Substitutions in a minibinder against a Sel1 repeat family protein

The target is a Sel1 repeat family protein from Gammaproteobacteria.

Target sequence: MRFLPESKVRAGLLLLVMVMPVWATEPSEQLLLKADNGDVSAMFQMGVAFLSGKVSSSHSGKALQYLEQVASSHQSELSSQAKTWLGRAYRDALSGTDKDLKKSFSYFEQAAGKEGKNPEAQYELGKAYLNGMGTDRNLIAAYMWTAISLHKTSSVEAQAKEQKQQLTGMLNDLQLEKARELVTQLETLYLN

Starting binder sequence: SREREYRRLQRDTERAADAAADAGDWDRHTALLGAFLREVARRGLPFDSAIKFVIREMPAIDS

Predicted starting complex, target first:
């Protein structure tokens, strides 16, 4: 194993290893057994660990299978988190996943929706509309979803604020005024 | 059915909103879309579908 100086441990690497030690790359045999027996929390933990690259194993090919089962579960919080990770996996071809922008968009849309209300997914959905990723480019949709994503603290709050500022400069005055009025309605009706 | 009820509400809103947009009455246009969202929420109709419709009815920008 190659040693990295502490000053070279990138902020991204520190974020990636916050959950698990780097040298402990083999997952707990008990956690894998729980995941294979249908424990939803264990499936989520294993799926995320494999997709993020923090864990390597002959079992890493199961990442999508685990997260798809979590996404279909009745645990709405974990389901929306799994859908968000599936959206990223299909967008970025994580862990050998074939890139599929339509699937990526669909997963973000499901996680962002009324059932999940996931703020990371709402930000990613806004980014998908901004860049036309799996959908036609739509700056109003991008603004509305980005603004809605700021309804609570999330790991992407800083990026969402920056994206909202970018979009504010891209909309004309009429569209911005009307988009802001509709965001207020959605914050009242959708997020309550 | 709830789907039929939703389609009727969406169709009636679309007609009124298009008329408001054609008249350049953007305050009325926005009020109609807001009222649609409130009614969909009140009736427990498919709110995610309503958001998609509202986005489609907003003025478009080509960058």
């Amino acid at each position: 194993m190659r040693f990295l100086p502490e000053s070279k441990v990138r902020a991204g690497l520190l974020l990636l290893v916050m959950v698990m030690p780097v040298w402990a790359t083999e997952p707990s045999e008990q956690l894998l057994l729980k995941a294979d027996n249908g424990d939803v929390s264990a499936m989520f933990q294993m799926g995320v660990a494999f997709l993020s690259g923090k864990v390597s194993s002959s079992h890493s090919g199961k990442a999508l299978q685990y997260l798809e089962q979590v996404a279909s579960s009745h645990q709405s919080e974990l389901s929306s988190q799994a859908k968000t990770w599936l959206g990223r996996a299909y967008r970025d071809a994580l862990s050998g996943t074939d890139k599929d922008l339509k699937k990526s968009f669909s997963y973000f849309e499901q996680a962002a929706g009324k059932e999940g209300k996931n703020p990371e997914a709402q930000y990613e959905l806004g980014k998908a509309y901004l860049n036309g990723m799996g959908t036609d480019r739509n700056l109003i949709a991008a603004y509305m979803w980005t603004a809605i994503s700021l309804h609570k603290t999330s790991s992407v709050e800083a990026q969402a604020k920056e994206q909202k500022q970018q979009l504010t400069g891209m909309l004309n005055d009429l569209q911005l005024e009307k988009a802001r009025e509709l965001v207020t309605q959605l914050e009242t009706l959708y997020l309550n | 059915s709830r789907e039929r009820e939703y389609r009727r509400l969406q169709r009636d809103t679309e007609r009124a909103a298009d008329a408001a947009a054609d008249a350049g009455d953007w305050d009325r246009h926005t009020a109609l879309l807001g009222a649609f969202l409130r009614e969909v929420a009140r009736r427990g109709l498919p709110f995610d579908s309503a958001i998609k419709f509202v986005i489609r009815e907003m003025p478009a920008i080509d960058s």

All structures and binding outcomes here are computed predictions, with no measurements behind them.

1. With the reference (the best design so far, here the starting binder) as the baseline, R38W lowers predicted affinity. Arg38, on binder helix 2, hydrogen-bonds to target Gln185 and lies against Leu189. Tryptophan keeps both interactions and adds target Thr188, so the contacts do not explain the decline.

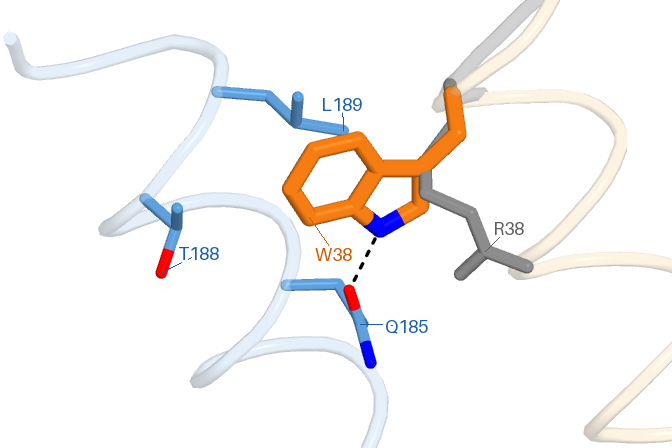
R38W beside target Gln185, Thr188 and Leu189, with the old side chain gray, the new one orange and target residues blue. Here and below, any dashes link polar atoms that lie close in one sampled model; a bond that most other predictions lack is treated as absent in the text.

2. Set against the reference, the L37K variant comes out far behind in predicted affinity. Leu37 on binder helix 2 rests against target Leu186, whereas the lysine variant cannot be placed with confidence. A charge is probably costly on this nonpolar surface, though there is no reliable structure to confirm that.

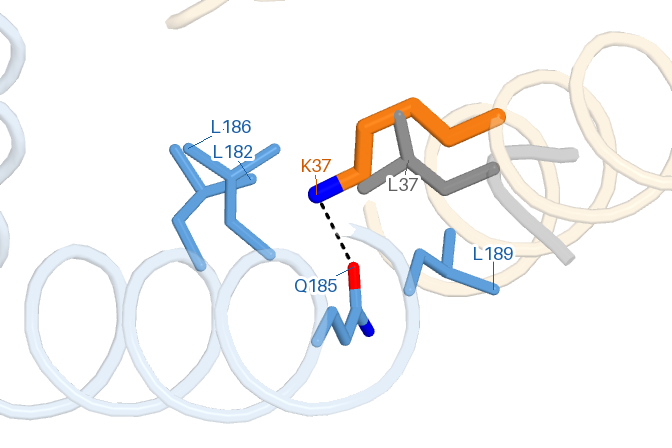
L37K with target Leu182, Gln185, Leu186 and Leu189.

3. Introducing D48S decreases predicted affinity. Asp48 on binder helix 3 hydrogen-bonds to the backbone of target Lys114, in a loop, while serine makes no lasting contact. The shorter side chain presumably cannot reach, and a new contact between binder Ile61 and target Leu139 seems not to compensate.

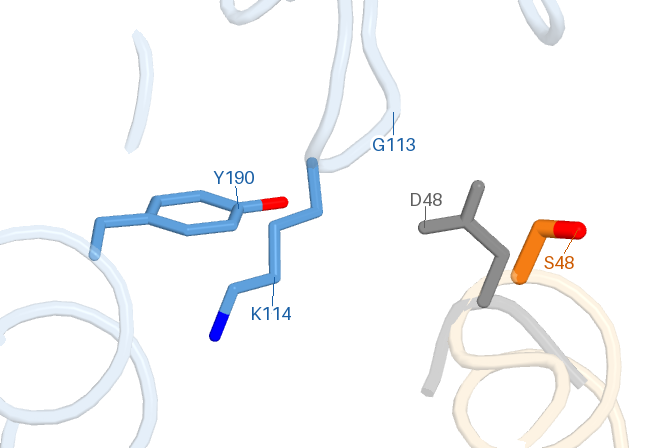
D48S near target Gly113, Lys114 and Tyr190.

4. With I55L, predicted binding goes up sharply. Ile55 on binder helix 3 sits against target Ala141 and Met144. Leucine keeps both, reaches Trp145, and hydrogen-bonds through its backbone to target Asn138. Further along, binder Pro59, Ile61 and Asp62 gain interactions with target Asn138, Gln175 and Leu174, respectively. Moving the side-chain branch away from the backbone may let the helix and tail settle better. This variant becomes the reference.

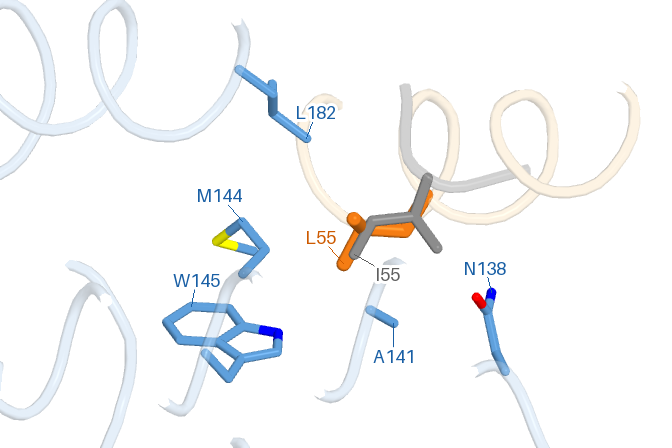
I55L among target Asn138, Ala141, Met144, Trp145 and Leu182.

5. The prediction for L55Y is severely impaired binding. Tyrosine leaves the patch formed by target Ala141, Met144 and Trp145 and lies against Asn138 and Ile140 instead. The binder shifts, losing its Trp26 contact with target Leu174 and its Asp27 salt bridge to target Lys178. The ring is probably too large for the space leucine fills.

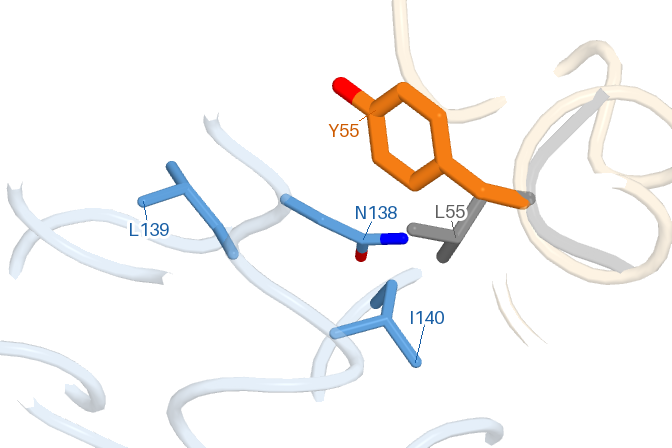
L55Y with target Asn138, Leu139 and Ile140, the old binder superimposed on the new pose.

6. With R38I/A41I installed, the design is expected to be a far inferior binder. On its helix 2, Ile38 keeps target Leu189 but loses the Gln185 hydrogen bond, while Ile41 presses against target Leu189 and Tyr190, where alanine only grazes Leu189. The binder moves, separating its Trp26 from target Leu174 and its Ile51 from target Tyr190. Added bulk at position 41 could be responsible, but neither substitution is tested alone.

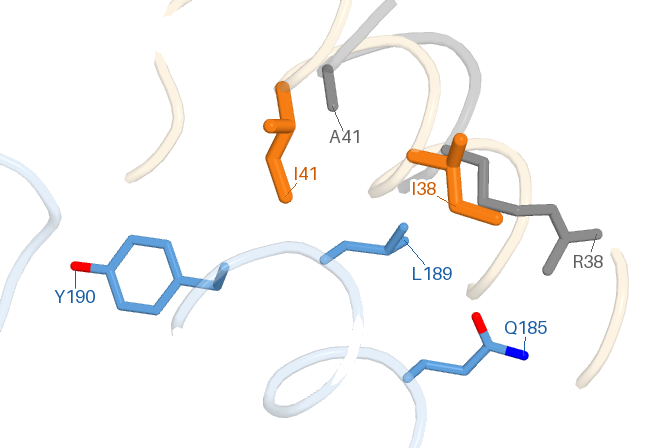
R38I/A41I facing target Gln185, Leu189 and Tyr190.

7. Relative to the reference, D62P raises predicted affinity. Asp62, in the binder's C-terminal loop, hydrogen-bonds to target Asn172 and touches Leu174. Proline gives up Leu174 and holds Asn172 through the binder backbone. Since no contact is added, the benefit may come from the ring restraining a flexible tail. The reference now carries I55L/D62P.

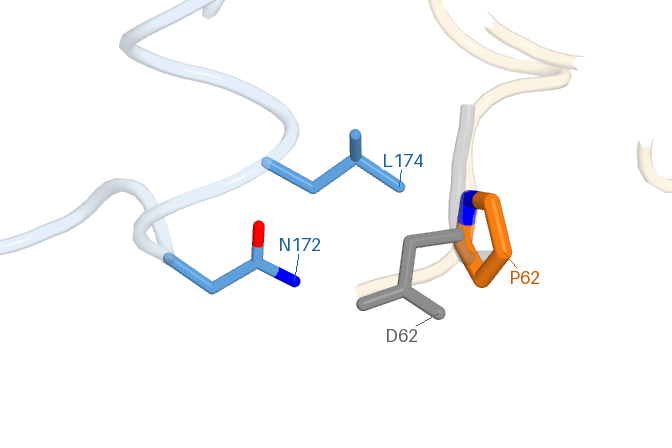
D62P beside target Asn172 and Leu174.

8. The predicted affinity of R38V comes out about even with the reference. Valine retains target Leu189 and drops the hydrogen bond to Gln185, while binder Met58 picks up target Met144. That bond appears dispensable here, which suggests its loss alone does not explain trial 6. Arg38 stays in the reference.

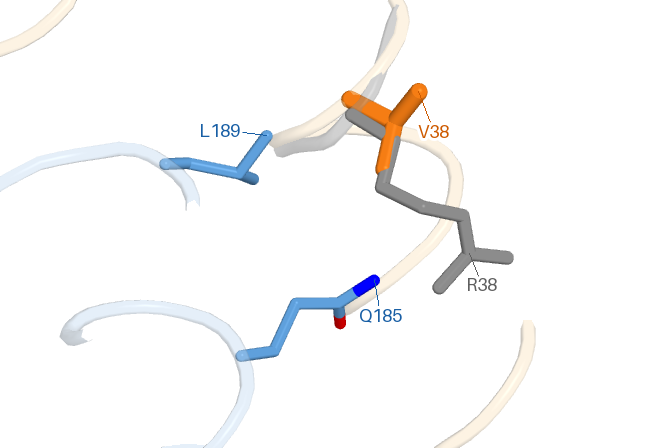
R38V with target Gln185 and Leu189.

9. Introducing V54M/M58Q into binder helix 3 greatly decreases predicted affinity. Met54, like valine, only skims the target. Gln58 keeps methionine's contacts with target Ile140 and Leu182 but loses Lys178, which also loses its salt bridge to binder Asp27. A polar amide between hydrophobic side chains is a plausible cost, although the two substitutions cannot be separated.

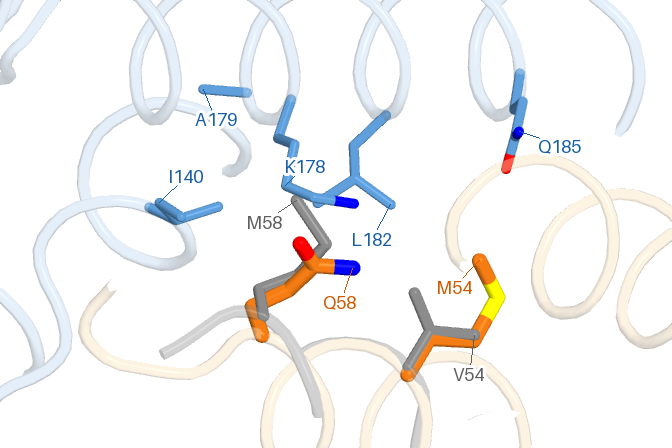
V54M/M58Q with target Ile140, Lys178, Ala179, Leu182 and Gln185.

10. For F47I/I61T, predicted binding goes down steeply. Phe47 on binder helix 3 spans target Lys114, Leu186, Leu189 and Tyr190, and isoleucine keeps only Lys114 and Leu189. In the binder's tail, Ile61 lies across target Leu174, Gln175 and Lys178, whereas threonine merely brushes Gln175. Packing is lost at both ends of the interface, and either loss or both could matter.

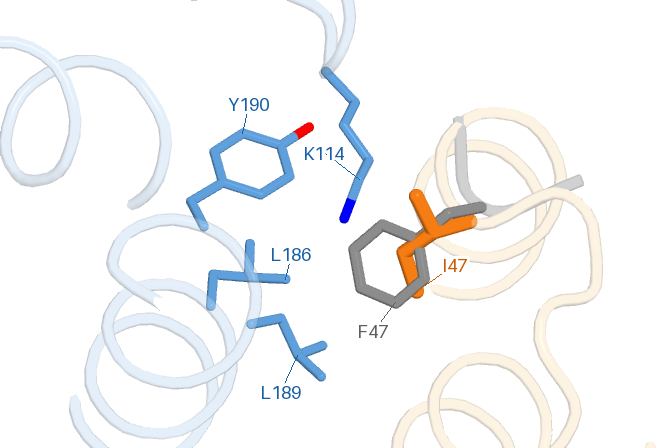
F47I against target Lys114, Leu186, Leu189 and Tyr190.

11. Modelling T30Q/F47W gives essentially unaltered binding. On binder helix 2, Thr30 contacts target Lys178 and Leu182; glutamine trades Leu182 for Glu181 and hydrogen-bonds to the Lys178 backbone. Binder Trp47 covers the same target residues as phenylalanine. There seems to be room for a larger ring, though the two effects might offset each other. Neither substitution is kept.

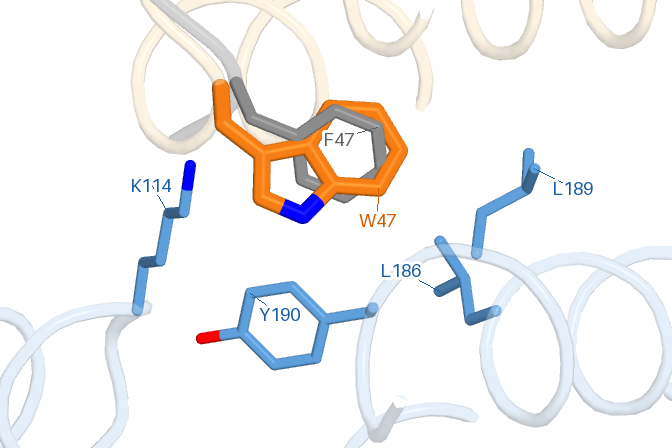
F47W against target Lys114, Leu186, Leu189 and Tyr190.

12. With F47L installed, the design is predicted to be a roughly equivalent binder. Leucine holds target Leu189 and Tyr190 but releases Lys114 and Leu186, and binder Asp48 gains a hydrogen bond to target Tyr190. An aromatic ring therefore seems optional at position 47. Unlike the isoleucine of trial 10, leucine still reaches Tyr190. The reference is unchanged.

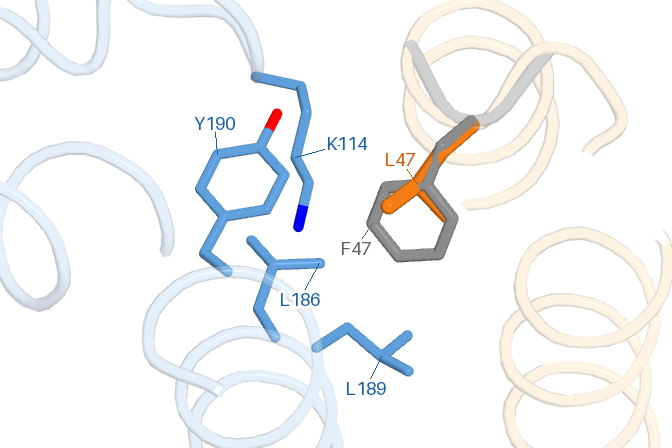
F47L against target Lys114, Leu186, Leu189 and Tyr190.

13. With the reference as the baseline, T30S/P59A raises predicted affinity. Ser30 gives up threonine's contact with target Leu182 but hydrogen-bonds to Lys178 and Glu181. At the end of binder helix 3, Ala59 has less contact with target Asn138 than proline does, while binder Val54 and Ile61 settle onto target Leu182 and Ile140, respectively. The new hydrogen bonds, a freer helix end or both may contribute. Both substitutions join the reference.

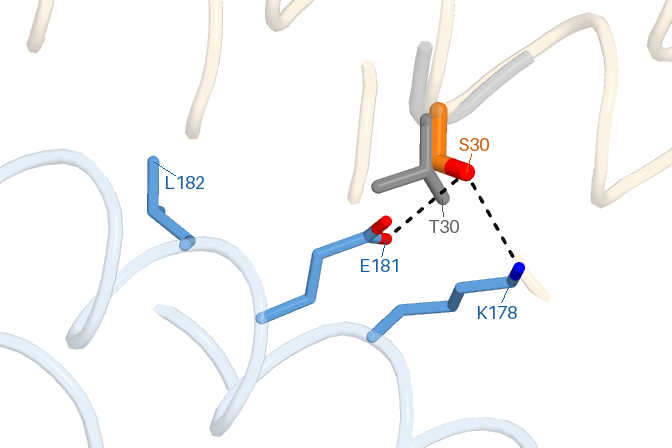
T30S beside target Lys178, Glu181 and Leu182.

14. Set against this reference, S30N/I51E comes out far behind in predicted affinity. Asn30 still hydrogen-bonds to target Glu181 and to Lys178, here through the lysine's backbone. On binder helix 3, Ile51 nestles among target Trp145, Leu186 and Tyr190; glutamate bonds to Tyr190 but loses Leu186, and binder Asp48 lets go of the target's Lys114 backbone. A partly buried carboxylate is the likelier problem, though this pair does not isolate it.

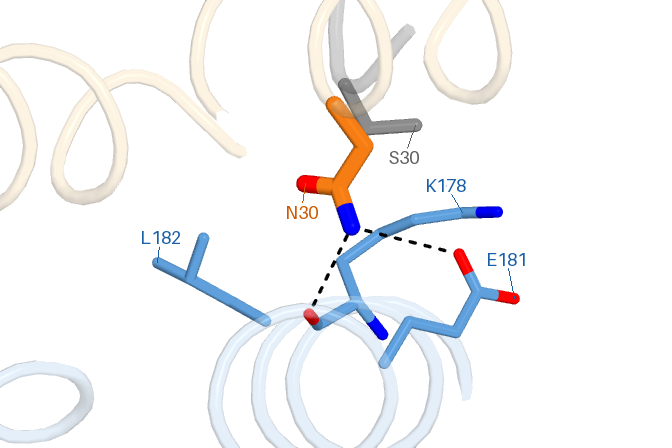
S30N beside target Lys178, Glu181 and Leu182.

15. Introducing R15A/G34A leaves predicted affinity about unchanged. Position 15, on binder helix 1, has no persistent target contact with either side chain. Ala34 on helix 2 gains a backbone hydrogen bond to target Gln185, which glycine scarcely meets, but binder Ser30 loses its bond to target Glu181 and binder Arg38 leaves target Leu189. These changes may cancel, and the pair is not carried forward.

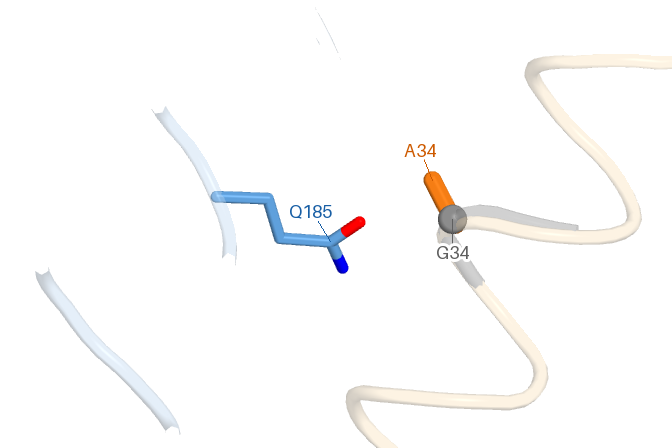
G34A next to target Gln185.

16. With R38F, predicted binding stays about where it is. In this reference, binder Arg38 contacts only target Leu189. Phenylalanine just grazes Leu189 and Gln185, while binder Leu37 moves against target Gln185. The ring apparently finds little useful surface, and the reference stands.

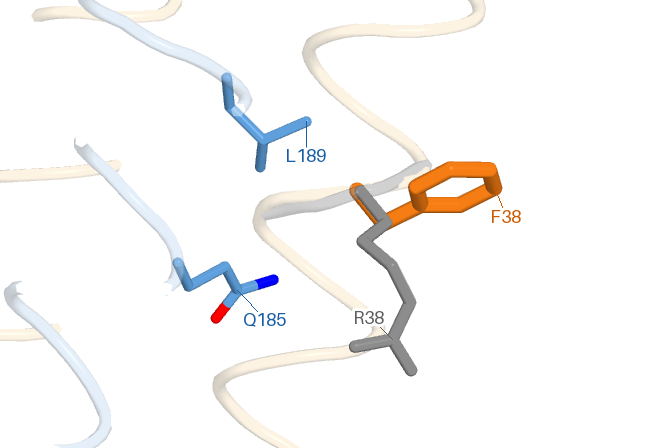
R38F with target Gln185 and Leu189.

The best design is that of trial 13, which carries T30S/I55L/P59A/D62P. It is predicted to bind far better than the starting binder, and its interface is modelled with confidence.

Final binder sequence: SREREYRRLQRDTERAADAAADAGDWDRHSALLGAFLREVARRGLPFDSAIKFVLREMAAIPS

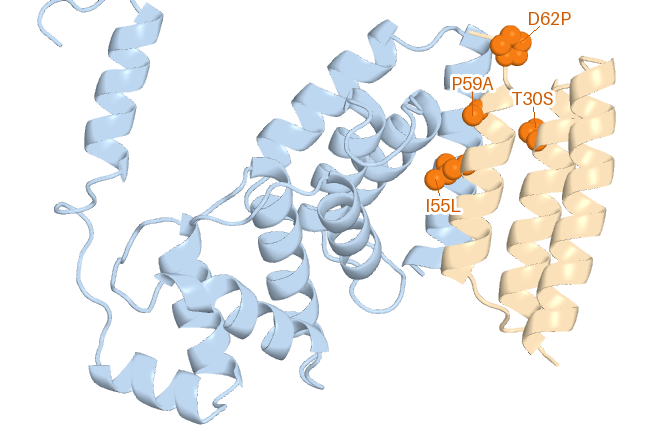
The final complex, with the target pale blue, the binder pale orange and side chains that differ from the start as orange spheres.

The predictions favor a hydrophobic face on binder helix 3. The clearest preference is for leucine at 55, against target Ala141, Met144 and Trp145. Around it, the best design keeps Ile51 against target Trp145, Leu186 and Tyr190, and Val54 and Met58 against target Leu182, although these positions are varied only in pairs. Binder position 47 accepts phenylalanine or leucine, and perhaps tryptophan, all of which reach target Leu189 and Tyr190.

At the edges, the predictions favor Asp48 for the target's Lys114 backbone, Ser30 (together with Ala59) for target Lys178 and Glu181, and a tail with nonpolar Ile61 followed by proline. Binder Asp27 and Lys52 retain salt bridges to target Lys178 and Glu109. Binder position 38 tolerates arginine, valine or phenylalanine, though tryptophan fares worse in the starting design. The predictions argue against lysine at 37, serine at 48 and tyrosine at 55 and, less certainly, against bulk at 41 or polar side chains at 51, 58 and 61.